# Nonpolar contact and charge at a nanobody interface with an autophagy-related protein

The binding site on this autophagy-related protein from *Stentor coeruleus* poses a mixed chemical problem. Leucines and aromatic rings lie among lysines and acidic residues, so a binder must cover nonpolar surface while accommodating charges of both signs. The binder examined here is a nanobody of 116 residues.

Target sequence: MWKFKEDHTLDERKKEVGKIARFWPDKIPMVLEKFKNSRLDNIPKAKLLCPRTYSFFQFISCLRTKLKLDSKQALYVFANEKQLVTGDKSILELYEECKDEDGFLYLKYCEHETLGCNYNLSSE

Starting nanobody: EVKLVESGGGLVQPGGSLRLSCAASGSISSFDAVGWYRQTPGKQRDLVADIIGFFGPNYGDSVKGRFTISRDNTKNTVYLQMNSLKPEDTAVYYCYGALDEDNQYWGQGTQVTVSS

Modelled complex:
């Protein structure tokens, strides 16, 4: 579930992506939201414009800094709430593989590797 | 009303340096994006450098490694340090700031000329 999709119609989201493509053709439009169960800080502005030349690793580094995380604190990012993003994939590659029909790349983050950021998943 | 005013342009020899400044009438800490574009006659404005959101500085390919953008929120100023200048860097340089996608501001431009 995405707060951004609840707040904006499909037509509004498509129009916004079109505007972004015109004014910032070198940026990837994305929506970044926190998993409901995460204890990490919220990012107040969900809509982001990421330079298209970024690797996913560079994106994570910037996000860790924004969230004020030190090296001991975990951060995991999921595309479309389903796919843990891993490896050295570029943001452009991720965008082309996972963008929504509206043209935004939807990402969620949390401190747990388990899908949905569930604290109560079977751990011993 | 937010106003952006560029300064620091001028004539410089190839290999030289200039530092452009962009003074804002309002606080630049509220801007989601700040940057520099340049334009030569008959061409579209090209991205030189910007800072957007929580991402680090981003540069156009032709200036990477030679130019450095920075912002000083306490002085309400955005800077562009230009080193190793080339004749192809000759252009009008425009400061740009955005509070959001609907509130974007441009300066009047400052001429940079790189010639012997």
């Amino acid at each position: 579930m995405w707060k951004f999709k609840e707040d904006h119609t499909l037509d509004e989201r498509k129009k916004e992506v079109g505007k972004i493509a015109r004014f910032w053709p070198d940026k990837i439009p994305m929506v970044l939201e926190k998993f409901k169960n995460s204890r990490l800080d919220n990012i107040p502005k969900a809509k982001l414009l990421c330079p298209r030349t970024y690797s996913f690793f560079q994106f994570i580094s910037c996000l860790r800094t924004k969230l004020k995380l030190d090296s001991k604190q975990a951060l995991y990012v999921f595309a479309n709430e389903k796919q843990l993003v891993t490896g050295d994939k570029s943001i452009l590659e991720l965008y082309e593989e996972c963008k929504d029909e509206d043209g935004f790349l939807y990402l969620k983050y949390c401190e747990h590797e388990t899908l949905g950021c569930n604290y109560n998943l079977s751990s011993e | 009303e937010v106003k952006l005013v560029e300064s620091g342009g001028g004539l410089v020899q190839p290999g030289g340096s200039l530092r452009l400044s962009c003074a804002a009438s309002g606080s630049i800490s509220s801007f989601d994006a700040v940057g520099w574009y340049r334009q030569t006659p008959g061409k579209q404005r090209d991205l030189v450098a910007d800072i957007i959101g929580f991402f680090g500085p981003n540069y156009g390919d032709s200036v990477k490694g030679r130019f450095t953008i920075s912002r000083d929120n306490t002085k309400n100023t955005v800077y562009l340090q230009m080193n190793s200048l080339k004749p192809e860097d000759t252009a009008v340089y425009y400061c740009y700031g955005a509070l959001d996608e609907d509130n974007q501001y441009w300066g009047q431009g400052t001429q940079v000329t790189v010639s012997s």

All structures and effects on binding described here come from computation, and none has been measured. Residues are numbered sequentially along each chain, without an antibody numbering scheme. Replacements are always in the binder, and target residues are identified as such. Each variant is made from, and compared with, the working design, meaning the best one up to that point.

## CDR2 and the surface around it

The first variant combines D50E and G56R. Binder D50 forms a salt bridge with target K27 while lying near the like charge of target D26, and G56 makes a backbone hydrogen bond to target Y54. The variant is thought to leave the binder about as able to bind, and the starting sequence remains the working design. E50 only grazes target K27, whereas R56 keeps the backbone bond. Binder Y96 loses its hold on target W24, but D32 gains a salt bridge with target K47, so gains and losses may cancel.

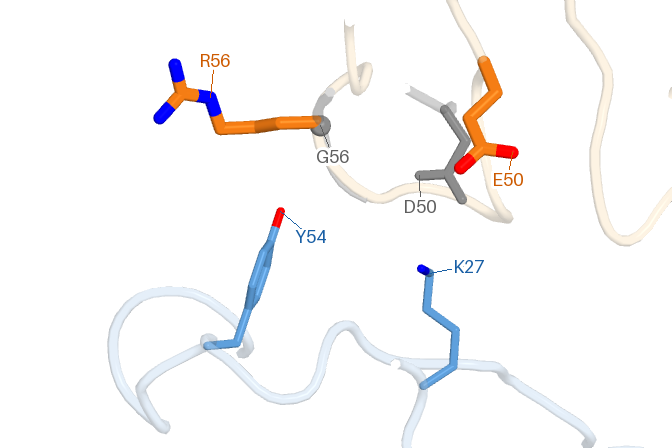
D50E and G56R beside target K27 and Y54, with old side chains in gray, new ones in orange and target residues in blue. These views use one predicted model apiece and draw its polar contacts as dashes; the text follows the consensus of the predictions, so the two can differ.

G56M is next paired with F55V. The ring of binder F55 rests against target L49, C50, P51, Y54, F59 and C62, a largely nonpolar patch. Scoring the pair suggests far poorer binding, and it is set aside. The binder cannot be placed reliably on the target, so there are no new contacts to interpret. A short, branched valine may be unable to span the patch, although the methionine could also be responsible.

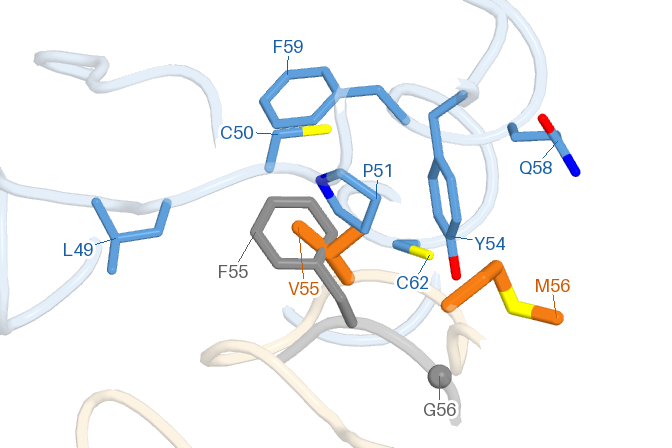
F55V and G56M with target L49, C50, P51, Y54, F59 and C62.

F55N alters the same ring, this time alongside E101Y in CDR3. Binder E101 lies against target W24 and forms a salt bridge with target K47, close to the like charge of target E16. The model indicates severely impaired binding, and neither replacement is kept. Again the position of the binder is uncertain. Burying a polar amide in the nonpolar patch is a plausible cost, but it cannot be separated here from the loss of the glutamate.

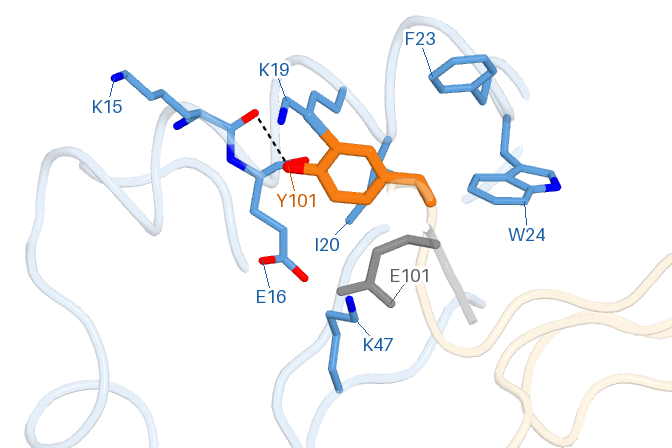
E101Y among target E16, K19, W24 and K47.

G56S alone adds a small polar side chain to the residue whose backbone bonds to target Y54. This variant is expected to be less able to bind, so glycine stays. The backbone bond survives, while binder N58 loses contact with target P51 and Q104 with target W24. Glycine may favor a useful loop conformation, but the tolerance of arginine alongside D50E argues against a simple lack of room.

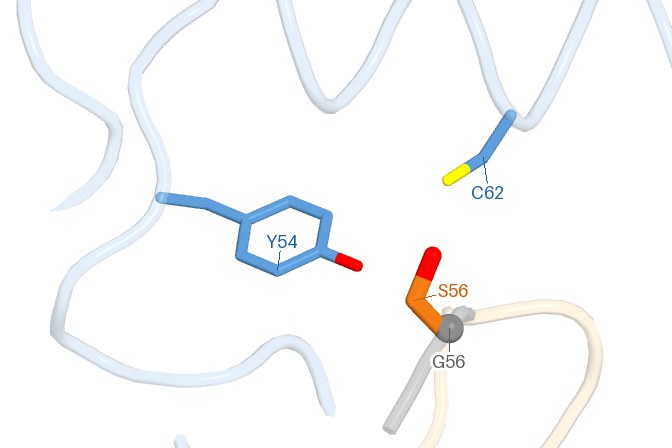
G56S near target Y54 and C62.

Another variant joins F55W, at the nonpolar patch, with Y96T. Binder Y96 both lies against target W24 and hydrogen-bonds to it. Scoring suggests much poorer binding, and the working design is unchanged. No dependable arrangement of the complex emerges. Tryptophan may be too bulky for the patch and threonine too short to reach target W24, and either could account for the result.

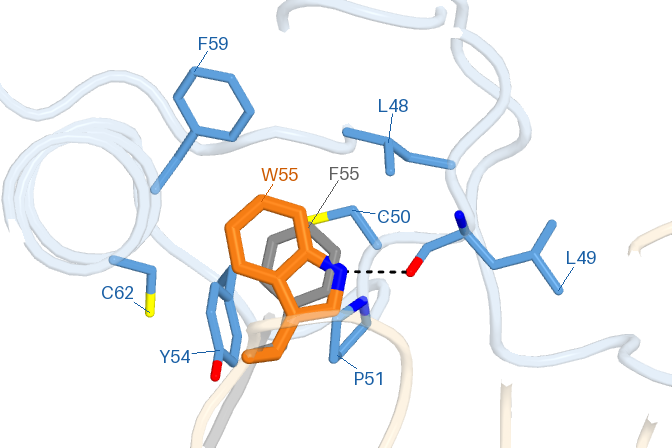
F55W with target L48, L49, P51, Y54, F59 and C62.

F55M replaces the ring with a flexible chain, while D102T removes the carboxylate that pairs with target K19. The modelled binding is essentially unaltered, and the variant is not adopted. M55 retains target C50, Y54, F59 and C62, though not L49 or P51, and T102 lies against target K19. Binder A33 and I52 also gain contact with target W24. Methionine is probably long and pliable enough to cover much of the surface that phenylalanine does.

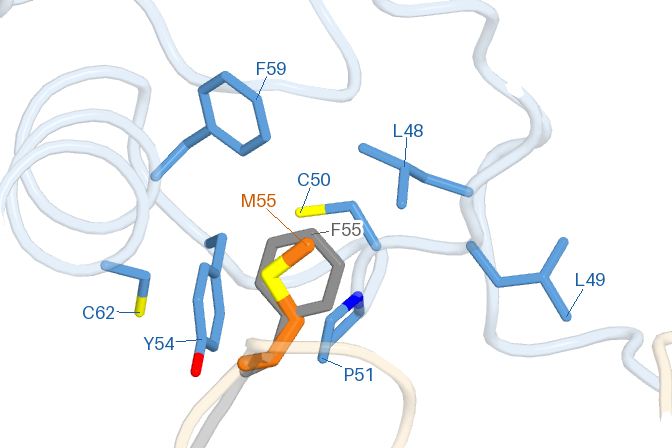
F55M with target L49, C50, P51, Y54, F59 and C62.

F54M is combined with G56A. Binder F54 occupies an adjoining hollow formed by target L32, L48, C62, L63 and K66, and G56 supplies the backbone bond to target Y54. The variant is predicted to be far less able to bind and is discarded. M54 loses target L32 and L48 but reaches F59, while A56 preserves the bond. The result with serine makes the loss of glycine a suspect, although this pair does not isolate it.

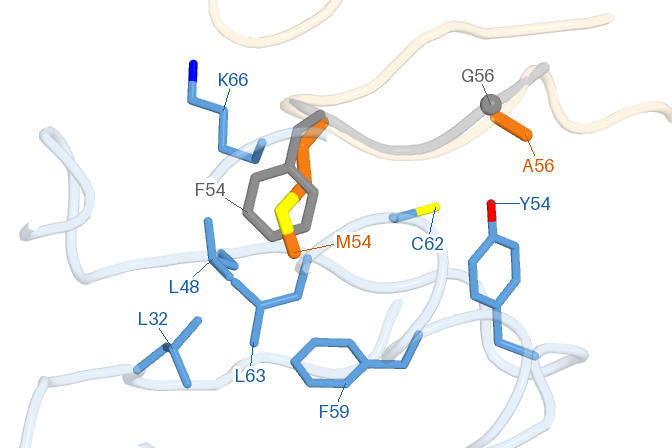
F54M and G56A with target L32, L48, Y54, F59, C62, L63 and K66.

I52Y enlarges a side chain that sits against target K27 and L49. Scoring it suggests poorer binding, and isoleucine is retained. Y52 touches the same residues, but binder F55 loses target L49. The larger ring probably crowds its neighbor without adding useful contact of its own.

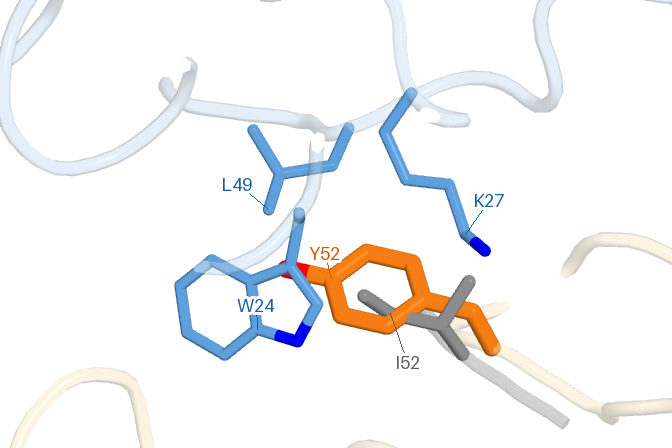
I52Y beside target W24, K27 and L49.

## The edge of CDR2 and the CDR1 contact

N58T changes a binder residue that rests on target P51. The model indicates improved binding, and this variant becomes the working design. T58 itself makes only glancing contact with target D26, K27 and P51. Elsewhere, binder I52 gains target W24, Y96 gains target F23 and E101 gains target K19, while Y96, E101 and Q104 no longer pack against target W24. The benefit may come from a small resettling of the interface, since the contacts of threonine do not explain it.

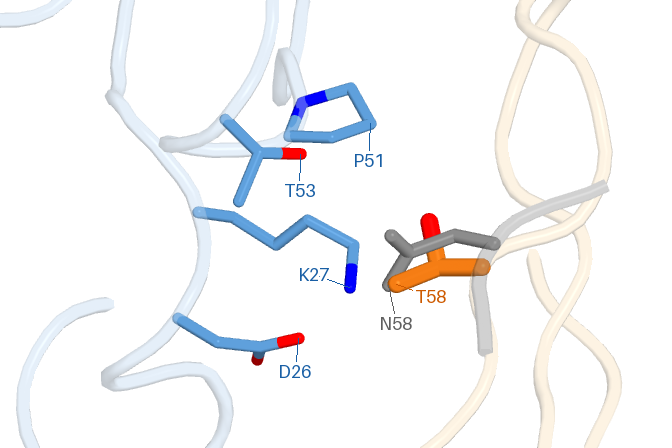
N58T near target D26, K27, P51 and T53.

D32Q and F54Y are then introduced together. Binder D32, in CDR1, forms a salt bridge with target K45, and F54 now contacts target L48, C62, L63 and K66. The variant is thought to be much less able to bind and is not kept. Q32 gives up the salt bridge and lies against target L49, while Y54 of the binder loses target L63. A hydroxyl may be costly to bury among leucines, though the glutamine could contribute.

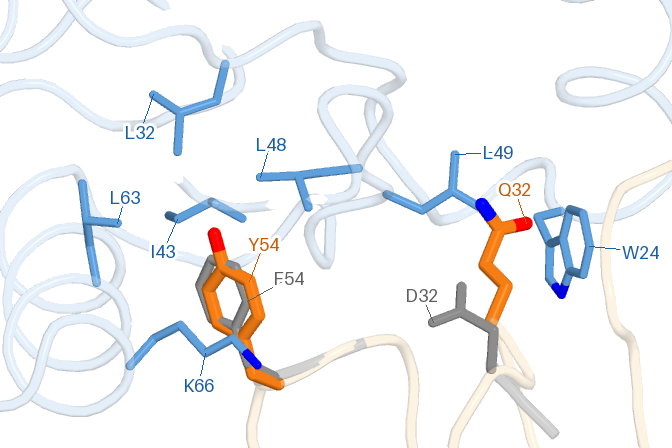
D32Q and F54Y with target L32, L48, L49, L63 and K66.

D32N removes the charge that pairs with target K45 while preserving the size of the side chain. Scoring suggests roughly unchanged binding, and the working design keeps aspartate. N32 only brushes the lysine. This salt bridge therefore seems to contribute little, which makes the lost charge an unlikely explanation for the preceding result.

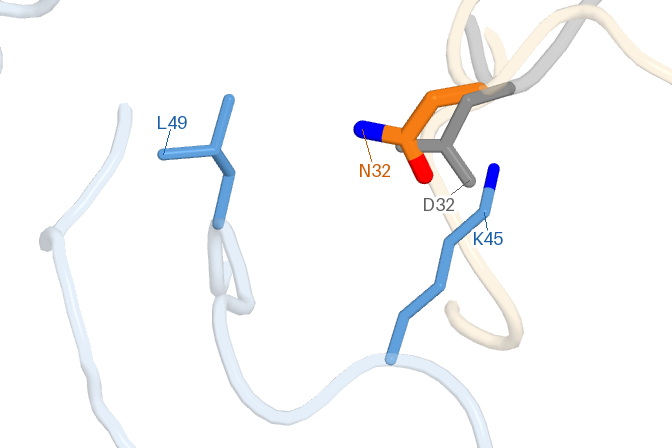
D32N beside target K45 and L49.

## CDR3 and the neighboring loops

I52V and E101A both shorten side chains. Binder I52 touches target W24, K27 and L49, while E101 lies against target E16 and K19 and forms a salt bridge with target K47. The computed binding improves, and both replacements enter the working design. V52 keeps target K27 and L49, and binder A33 takes up contact with target W24. A101 retains only target K19. Removing a carboxylate beside target E16 may outweigh the lost salt bridge, but binder D102 now approaches that same charge, and the valine may share the credit.

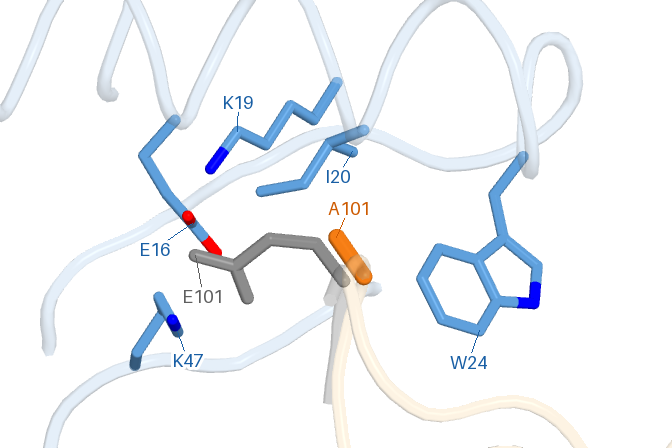
E101A among target E16, K19, I20, W24 and K47.

S30V is paired with A98R. Binder S30 is in marginal contact with target K45, and A98 sits against target W24. The variant is expected to be far less able to bind, so both original residues stay. V30 remains peripheral. R98 still touches target W24 but brings positive charge near target K47, and binder A33, Y96 and A101 lose, respectively, contact with target W24, the hydrogen bond to it, and contact with target K19. The bulk and charge of arginine are the likelier cause.

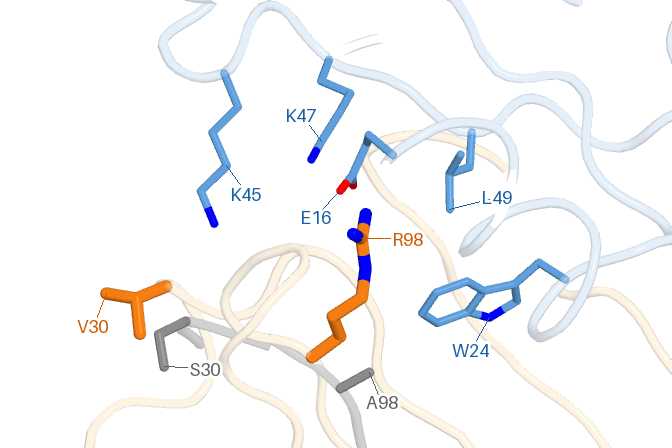
A98R and S30V with target E16, W24, K45, K47 and L49.

A broader variant combines F31L, F54M, L99I and Q104V. Binder F31 has no consistent target contact, F54 fills the hollow at target L48, C62, L63 and K66, L99 skims target K45, and Q104 lies on target F23. Scoring suggests better binding, and all four are carried forward. L31 still lacks steady contact, M54 keeps the hollow except for target L48, and V104 stays on target F23. I99 gains a backbone hydrogen bond to target K45, which may help, although no single replacement can be credited. Methionine at binder position 54 is evidently acceptable here, which strengthens the suspicion that G56A drove the earlier loss.

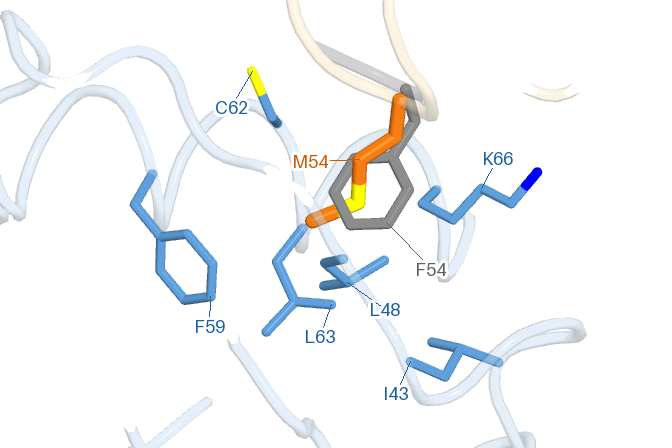
F54M with target L48, F59, C62, L63 and K66.

A101Y places a large ring where alanine touches target K19. The model indicates about the same binding, and alanine remains. Y101 contacts target W24, K47 and L49, binder Y37 reaches target F23, and D100 gains a backbone bond to target K47. In exchange, I99 loses its bond to target K45 and D102 no longer packs against target K19. The changes appear to balance. Tolerance of tyrosine here also points to F55N as the likelier problem in the earlier pairing with E101Y.

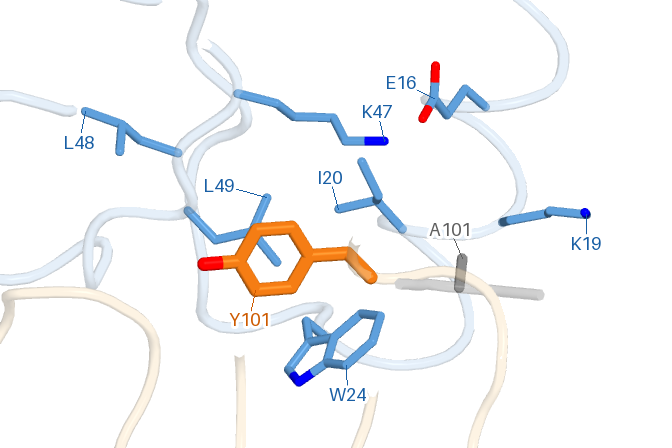
A101Y among target K19, W24, K47 and L49.

F55L is combined with D100N. Binder F55 now spans target L48, L49, C50, P51, Y54, F59 and C62, whereas D100 only grazes target W24 and K47. The variant is predicted to be much less able to bind and is rejected. L55 retains just target C50 and C62, and binder M54 loses target C62. N100 stays marginal, so the probable cause is that leucine, although nonpolar, lacks the shape and reach to cover the patch.

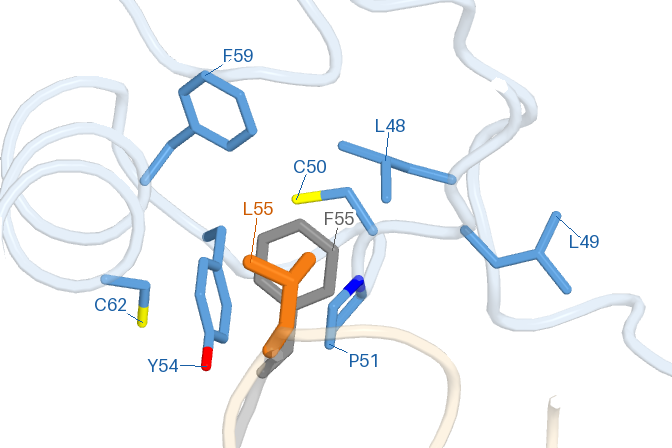
F55L with target L48, L49, C50, P51, Y54, F59 and C62.

## What the site asks of a binder

The best design carries F31L, I52V, F54M, N58T, L99I, E101A and Q104V. It is predicted to bind far better than the starting nanobody, and its interface is modelled with confidence.

Final nanobody: EVKLVESGGGLVQPGGSLRLSCAASGSISSLDAVGWYRQTPGKQRDLVADIVGMFGPTYGDSVKGRFTISRDNTKNTVYLQMNSLKPEDTAVYYCYGAIDADNVYWGQGTQVTVSS

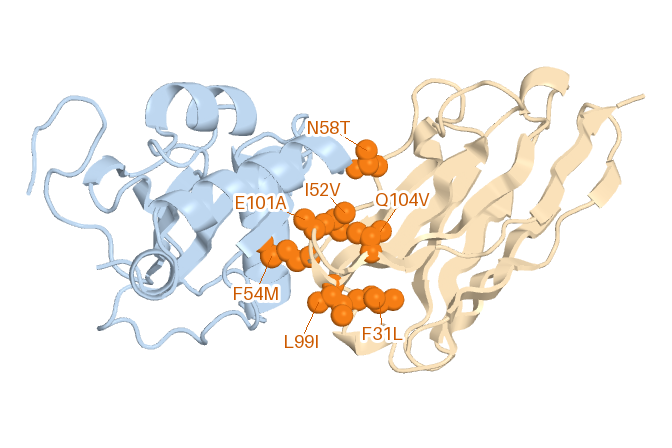
The whole final complex, with the target in pale blue, the binder in pale orange and side chains that differ from the start as orange spheres.

The predictions favor a nonpolar CDR2 tip as the core of the interface. Binder position 55 suits phenylalanine, spread over target L48 to P51, Y54, F59 and C62. Methionine is tolerated, while valine, asparagine, tryptophan and leucine occur only in much poorer variants, each with a second replacement. Position 54 accepts phenylalanine or methionine against target C62, L63 and K66, with tyrosine a doubtful choice. Glycine is the safest residue at 56, a compact aliphatic side chain is favored over tyrosine at 52, and threonine is preferred to asparagine at 58.

A second contact region centers on target F23 and W24. Here the best-scoring arrangement uses binder Y96 for packing and a hydrogen bond, small A33 and A98 against the tryptophan, and V104 and W106 against the phenylalanine. Binder I99 adds a backbone bond to target K45.

Salt bridges appear less important, since variants lacking those of binder D32, D50, E101 or D102 can match or exceed the working design in predicted binding. Position 101 does well with an uncharged residue, small or aromatic. The calculations chiefly discourage poor coverage of the nonpolar patch, polar groups buried at the CDR2 tip, and a bulky positive residue at binder position 98 beside target K47.